The target is bacterial holo-[acyl-carrier-protein] synthase.

Target sequence: MICGVGIDLVDVERMERLLERWGERAVARLFTPSEIRHCRGKVNRAECFAARFAAKEALAKALGHGWCEHFRWLDVEVVTDRAGKPSFVISGITRELVLQKRVFLSMTHIKSHSAAIVVTEEC

Starting nanobody binder, numbered sequentially along the chain: QVQLQESGGGLVQAGGSLRLSCAASGNIFSANIAGWYRQAPGKEREFVAGIILDATNYADSVKGRFTISRDNAKNTVYLQMNSLKPEDTAVYYCAAIFLSPRADYWGQGTQVTVSS

Co-folded model of the target and the binder:
């Protein structure tokens, strides 16, 4: 049974300005090393980072949970398969919030914005 | 809605120190960026210092002299300004900048004047 839905939308230009001003210090606080490597290889790096930011915010909304010691940015990783299909790898203490759940992710973007939707299902 | 109130500005001699405070009506640490900007007469507003999670960043012109910090219990961010120079003279603004939803909140500003 579906138990949560979250959606989030991120302005790509604002993400680009954050990346330019803050560089690796901020990037390393919000994104895993694997996500950073993935997005650095993209022509549109800001779109890639904005999509992952939106995905993590959408997850928080679907769970009804704020970021804290028990829900951590770096415990949530967006991965893509060979076909480009996104999903989450959730680790650490944050994993406790998704036990007994299936978590579904979809992402898209246009030039100006990246968006993500998360659906959670009770198992 | 976040409301921001700066305090701690004033007149100080070159080489002196000031500590600015920014009290918020909402949790500014949930903001994507909480920080300080400044605007000198006839110039555009410029970034001074900011916090994202536990990461801090500084403009090159203030590195080593200014320190940003936070007090979660008081919902307050601080700017410790040391070794002040006349070129630091400006109105200092506290800001909370959100990527999602897209929103910017600004305080009214506090004047800092550094005399030679």

All structures and binding effects here are model predictions, not experimental findings.

The first variant is I52L/L53I, in CDR2. Ile52 rests against target Trp22 and Leu30, and Leu53 against target Arg29, Leu30 and Trp73. Carrying both changes, the binder forms a stronger predicted interaction than the starting design and becomes the baseline. Leu52 meets target Leu18 and Trp22, while Ile53 keeps its predecessor's partners. The altered branching may fit this largely hydrophobic surface better, though neither change can be credited alone.

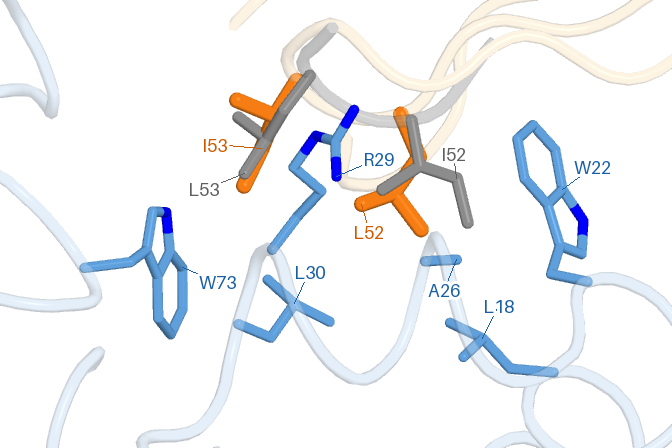
I52L/L53I, with old side chains gray, new ones orange, and target residues including Leu18, Trp22, Arg29 and Trp73 blue. Dashes in these pictures mark polar contacts in a single prediction; the description keeps to bonds found in a majority of the models.

A103P changes a CDR3 alanine with no stable target contact. The variant's modelled interaction keeps about the strength of the baseline, which stays in place. Pro103 also makes no lasting contact. Binder Ser100 and Arg102 gain backbone hydrogen bonds to target Arg14, without evident benefit.

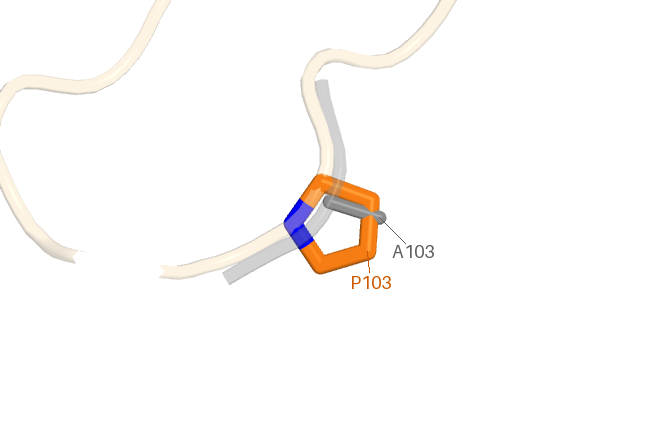
A103P, with no target residue near enough to draw.

G50I/L52I alters CDR2, where Gly50 grazes target Trp22 and Leu52 contacts target Leu18 and Trp22. For this binder, predicted association is strongly disfavored relative to the baseline. Ile50 lies against Trp22, and Ile52 adds target Leu30, but binder Asp54 and Leu99 lose their packing with target Arg29 and Leu18, respectively. Bulk at position 50 may disturb how the binder sits.

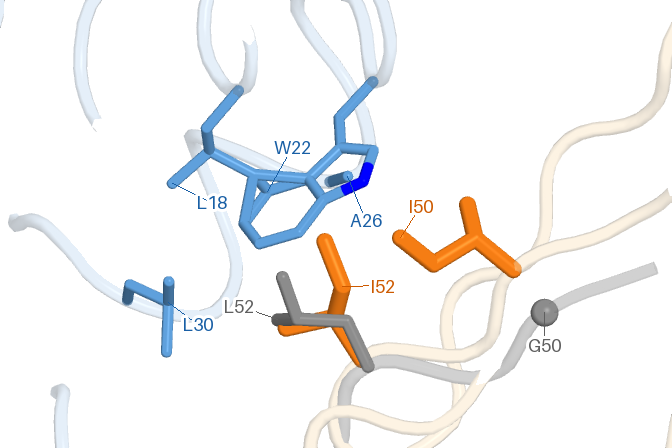
G50I/L52I beside target Leu18, Trp22, Ala26 and Leu30.

P101A replaces a CDR3 proline that touches target Leu9 and His113. Carrying P101A, the binder is predicted to interact more strongly and becomes the baseline. Ala101 gives up His113, stays against Leu9 and forms a backbone-to-backbone hydrogen bond with it, while binder Ser100 gains a hydrogen bond to target Asp8. Alanine has the amide hydrogen that proline lacks, which probably lets the loop pair with this target strand.

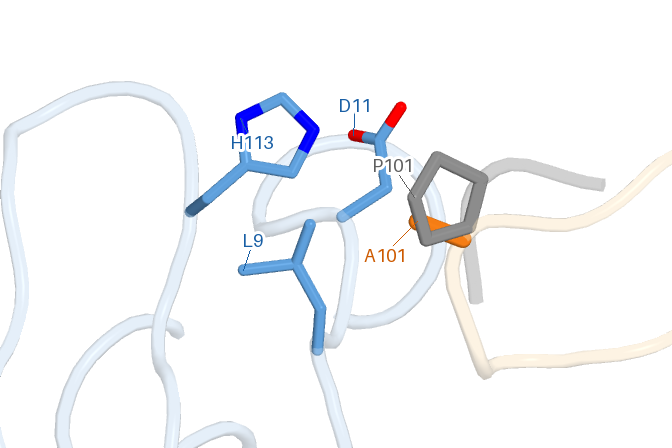
P101A beside target Leu9, Asp11 and His113.

L52P/N57I returns to CDR2. In the current baseline, Leu52 touches target Leu18, Trp22 and Leu30; Asn57 lies against Trp22 and hydrogen-bonds to target Arg25 and the Arg21 backbone. The computed interaction loses much strength against the baseline. Both new residues contact only Trp22, and binder Asp54 loses its packing and salt bridge with target Arg29. Reduced hydrophobic coverage and missing polar bonds probably both contribute.

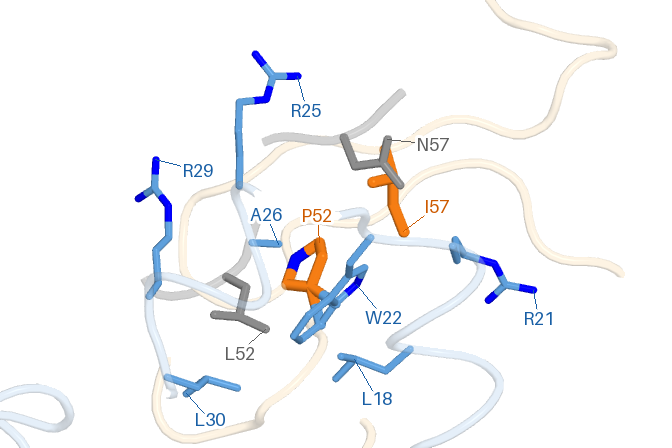
L52P/N57I near target Arg21, Trp22, Arg25 and Arg29.

L52F puts an aromatic ring where binder Leu52 meets target Leu18, Trp22 and Leu30. Predicted association is disfavored relative to the baseline. Phe52 retains those partners and adds target Ala26, so the contacts alone do not explain the loss. The rigid ring may fit less comfortably.

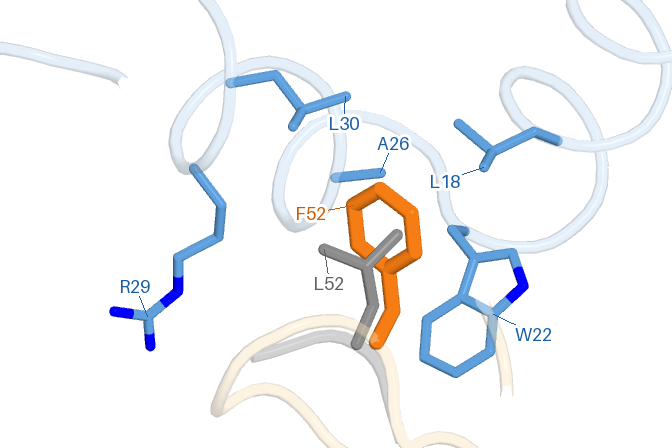
L52F among target Leu18, Trp22, Ala26 and Leu30.

I51V shortens a CDR2 residue that only brushes target Trp22. Carrying I51V, the binder forms a modelled interaction that roughly matches the baseline, so Ile51 stays. Valine is equally peripheral, suggesting that the removed methyl group matters little to the interface.

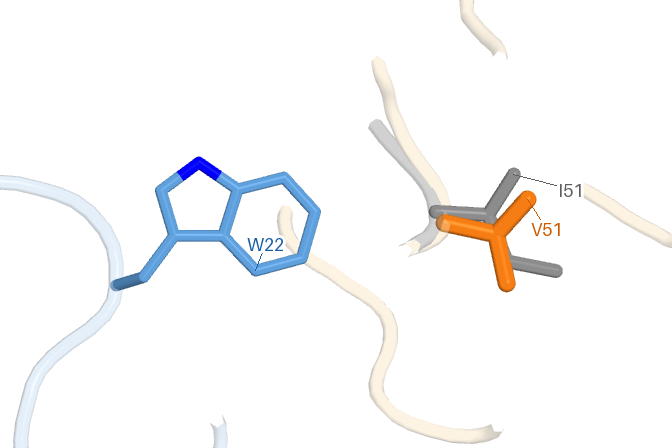
I51V beside target Trp22.

I53L/R102G spans CDR2 and CDR3. Ile53 currently contacts target Arg29 and Trp73, and Arg102 makes a backbone hydrogen bond to target Arg14. The predicted interaction loses strength against the baseline. Leu53 picks up target Leu30 as binder Leu52 loses it, and Gly102 has no stable contact. The shifted packing, the lost bond or a more flexible CDR3 could be responsible.

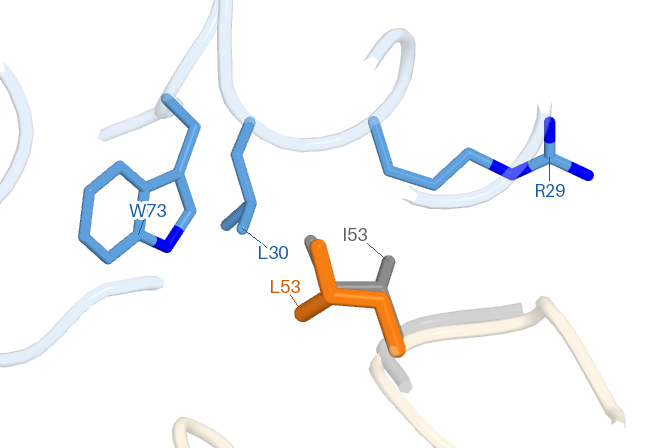
The I53L change beside target Arg29, Leu30 and Trp73.

I53Y enlarges the binder side chain lying against target Arg29 and Trp73. For this binder, computed association is heavily disfavored relative to the baseline. Tyr53 keeps both partners, but binder Asp54 no longer packs against Arg29. The ring may crowd this part of CDR2.

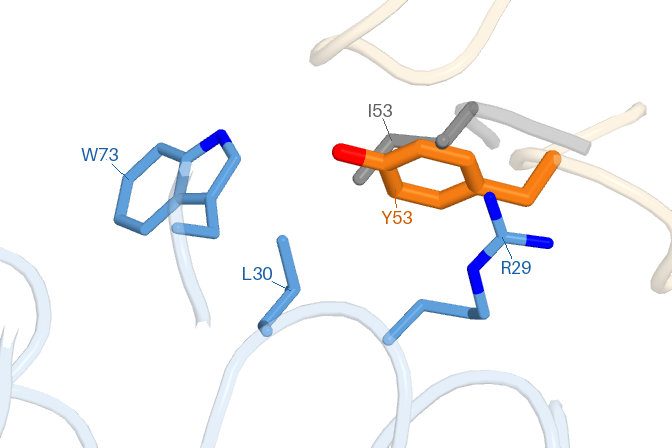
I53Y with target Arg29, Leu30 and Trp73.

I53L/A101P restores two starting residues. Ile53 touches target Arg29 and Trp73, while Ala101 contacts and hydrogen-bonds to target Leu9. Carrying the pair, the binder forms a weaker predicted interaction than the baseline. Leu53 adds target Leu30; Pro101 remains against Leu9 without the backbone bond. This fits a role for the amide hydrogen, although position 53 may also contribute.

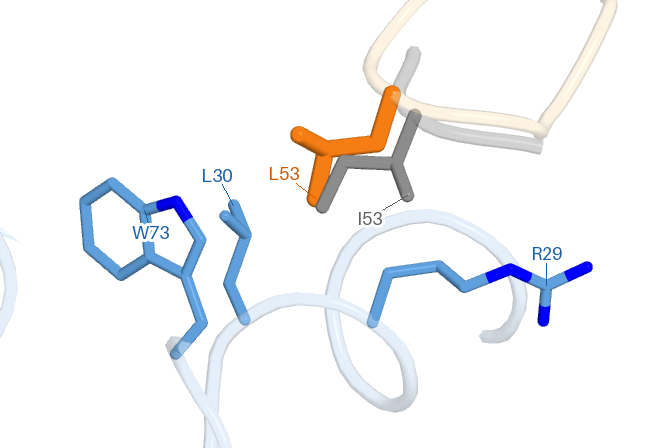
The I53L change near target Arg29, Leu30 and Trp73.

I33F changes a CDR1 residue that rests on target Trp22. The variant's modelled interaction loses strength against the baseline. Phe33 touches the same tryptophan, so the contacts offer no clear explanation.

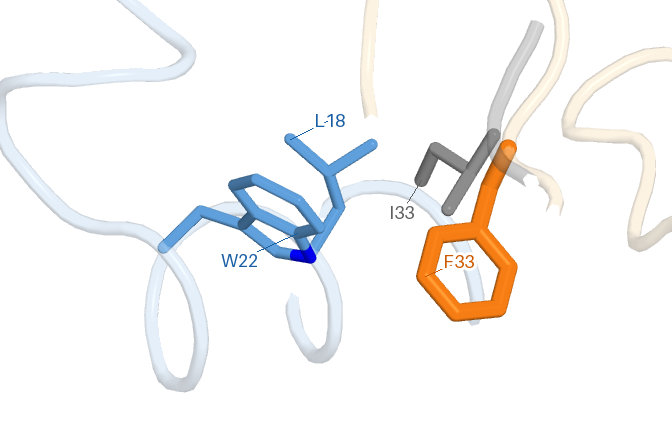
I33F beside target Leu18 and Trp22.

G50L/A55G alters CDR2, where Gly50 skims target Trp22 and Ala55 leans on target Arg29. Predicted association is strongly disfavored relative to the baseline. Leu50 now presses against Trp22, while Gly55 scarcely reaches Arg29. Both this variant and G50I/L52I suggest limited room at position 50, though neither isolates it.

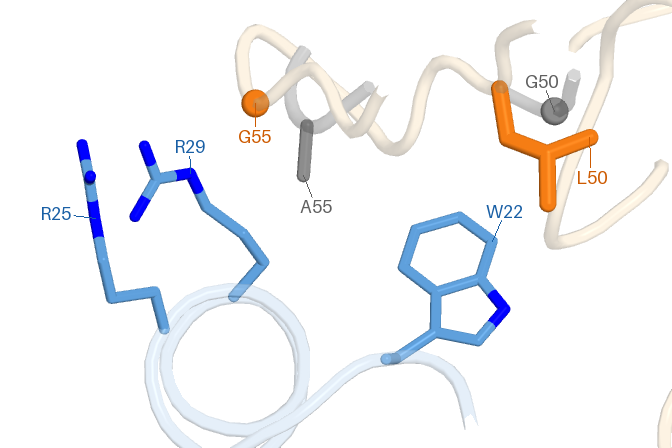
G50L/A55G near target Trp22, Arg25 and Arg29.

L52V trims the binder leucine spanning target Leu18, Trp22 and Leu30. Carrying L52V, the binder forms a weaker computed interaction than the baseline. Val52 keeps Trp22 and Leu30 but misses Leu18, which binder Ile33 now touches. Since phenylalanine also falls short, leucine's intermediate size and shape seem to suit this site.

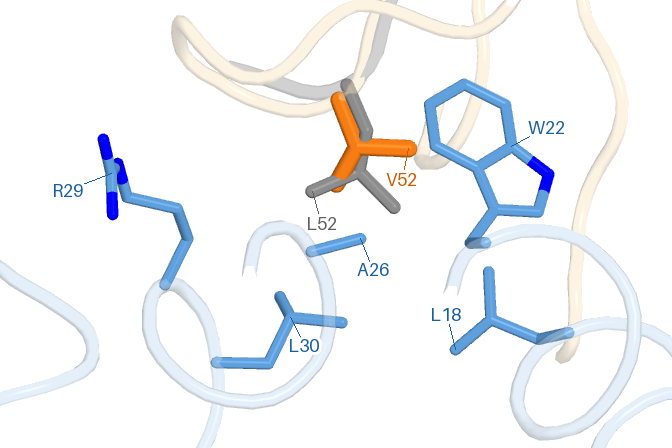
L52V among target Leu18, Trp22 and Leu30.

D54Q/T56K changes the charge of CDR2. Asp54 lies against target Arg29 in a salt bridge, and Thr56 makes a backbone hydrogen bond to target Arg25. The predicted interaction loses strength against the baseline. Gln54 hardly contacts Arg29, while Lys56 preserves the backbone bond. Removing an acid and adding a base probably suits this arginine-rich helix poorly.

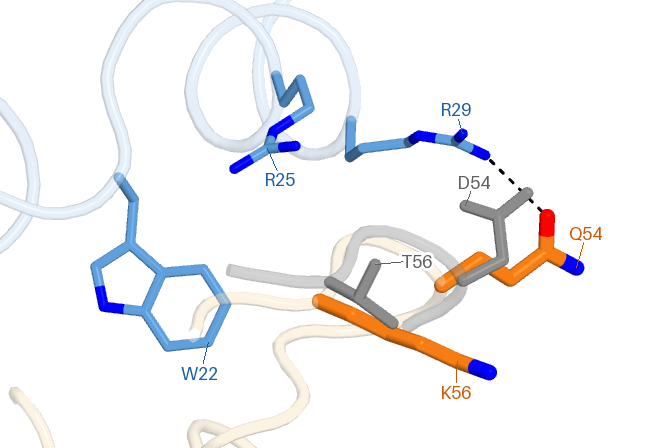
D54Q/T56K beside target Trp22, Arg25 and Arg29.

N57E/S100F replaces two polar residues. Asn57 in CDR2 touches target Trp22 and hydrogen-bonds to target Arg21 and Arg25; Ser100 in CDR3 hydrogen-bonds to target Asp8. Modelled association is heavily disfavored relative to the baseline. Glu57 keeps only Trp22, Phe100 merely grazes target Leu9, and binder Ala101 loses its packing and bond with Leu9. New packing elsewhere, against target Val10, Leu18 and Ala26, apparently cannot replace the lost hydrogen bonds.

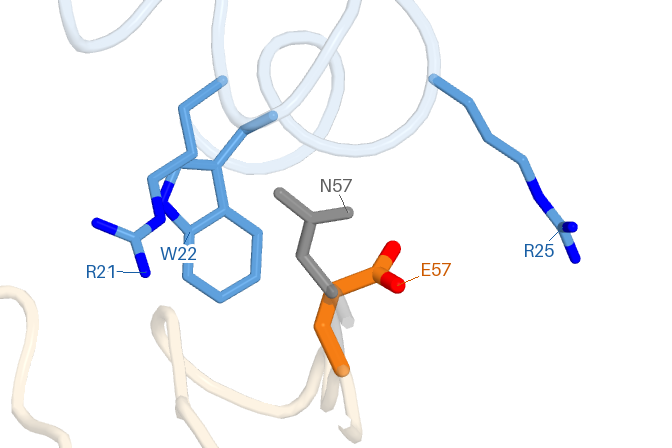
The N57E change beside target Arg21, Trp22 and Arg25.

A31I enlarges a CDR1 alanine with no persistent target contact. Carrying A31I, the binder forms a stronger predicted interaction and becomes the baseline. Ile31 nestles against target Phe53, Trp67 and Trp73 and makes a backbone hydrogen bond to target Glu57. Binder Phe29 gains contact with target Gly66, while binder Ile53 releases Trp73. The larger aliphatic side chain probably engages an aromatic patch beyond alanine's reach.

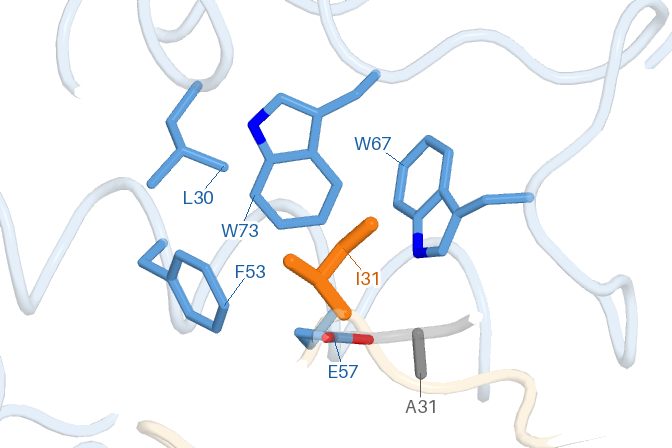
A31I among target Phe53, Glu57, Trp67 and Trp73.

The best design overall carries A31I/I52L/L53I/P101A. Its predicted binding is far better than that of the starting nanobody, and its interface is modelled with confidence.

Final sequence: QVQLQESGGGLVQAGGSLRLSCAASGNIFSINIAGWYRQAPGKEREFVAGILIDATNYADSVKGRFTISRDNAKNTVYLQMNSLKPEDTAVYYCAAIFLSARADYWGQGTQVTVSS

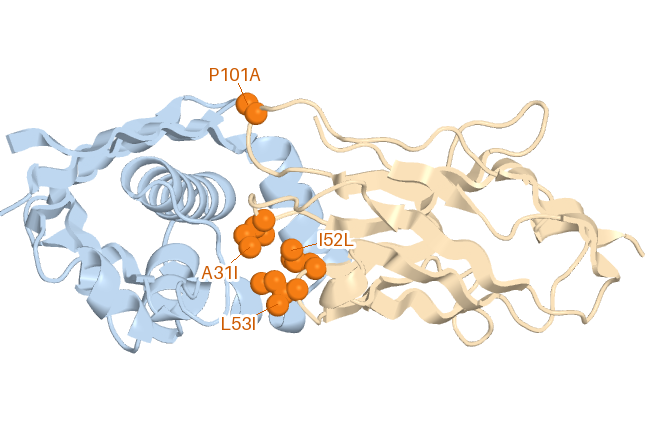
The final complex, with the target pale blue, the binder pale orange and side chains that differ from the start as orange spheres.

Against this target, the predictions favor medium-sized aliphatic side chains on the hydrophobic parts of the helices. Binder Ile31 covers target Phe53, Trp67 and Trp73; binder Ile33 and Leu52 meet target Trp22; and binder Ile53 lies along target Arg29. Binder Leu99, never varied, contacts target Arg14, Met15, Leu18 and Phe53.

Around this core, they favor specific polar partners. Binder position 101 is best given a free backbone amide for target Leu9, with binder Ser100 hydrogen-bonding to target Asp8 and binder Asn57 to the backbone of target Arg21. Acids complement the arginines: binder Asp54 pairs with target Arg29, and the unvaried binder Asp104 with target Arg14.

The predictions argue against aromatic rings at binder positions 33, 52 and 53, valine at 52 and proline at 101. Less certainly, because the changes come in pairs, they also discourage enlarging Gly50, making CDR2 more positive and giving up the hydrogen bonds of Asn57 and Ser100. Added bulk is favored where it reaches an unfilled hydrophobic patch, and tends to be disfavored where the binder already fits closely.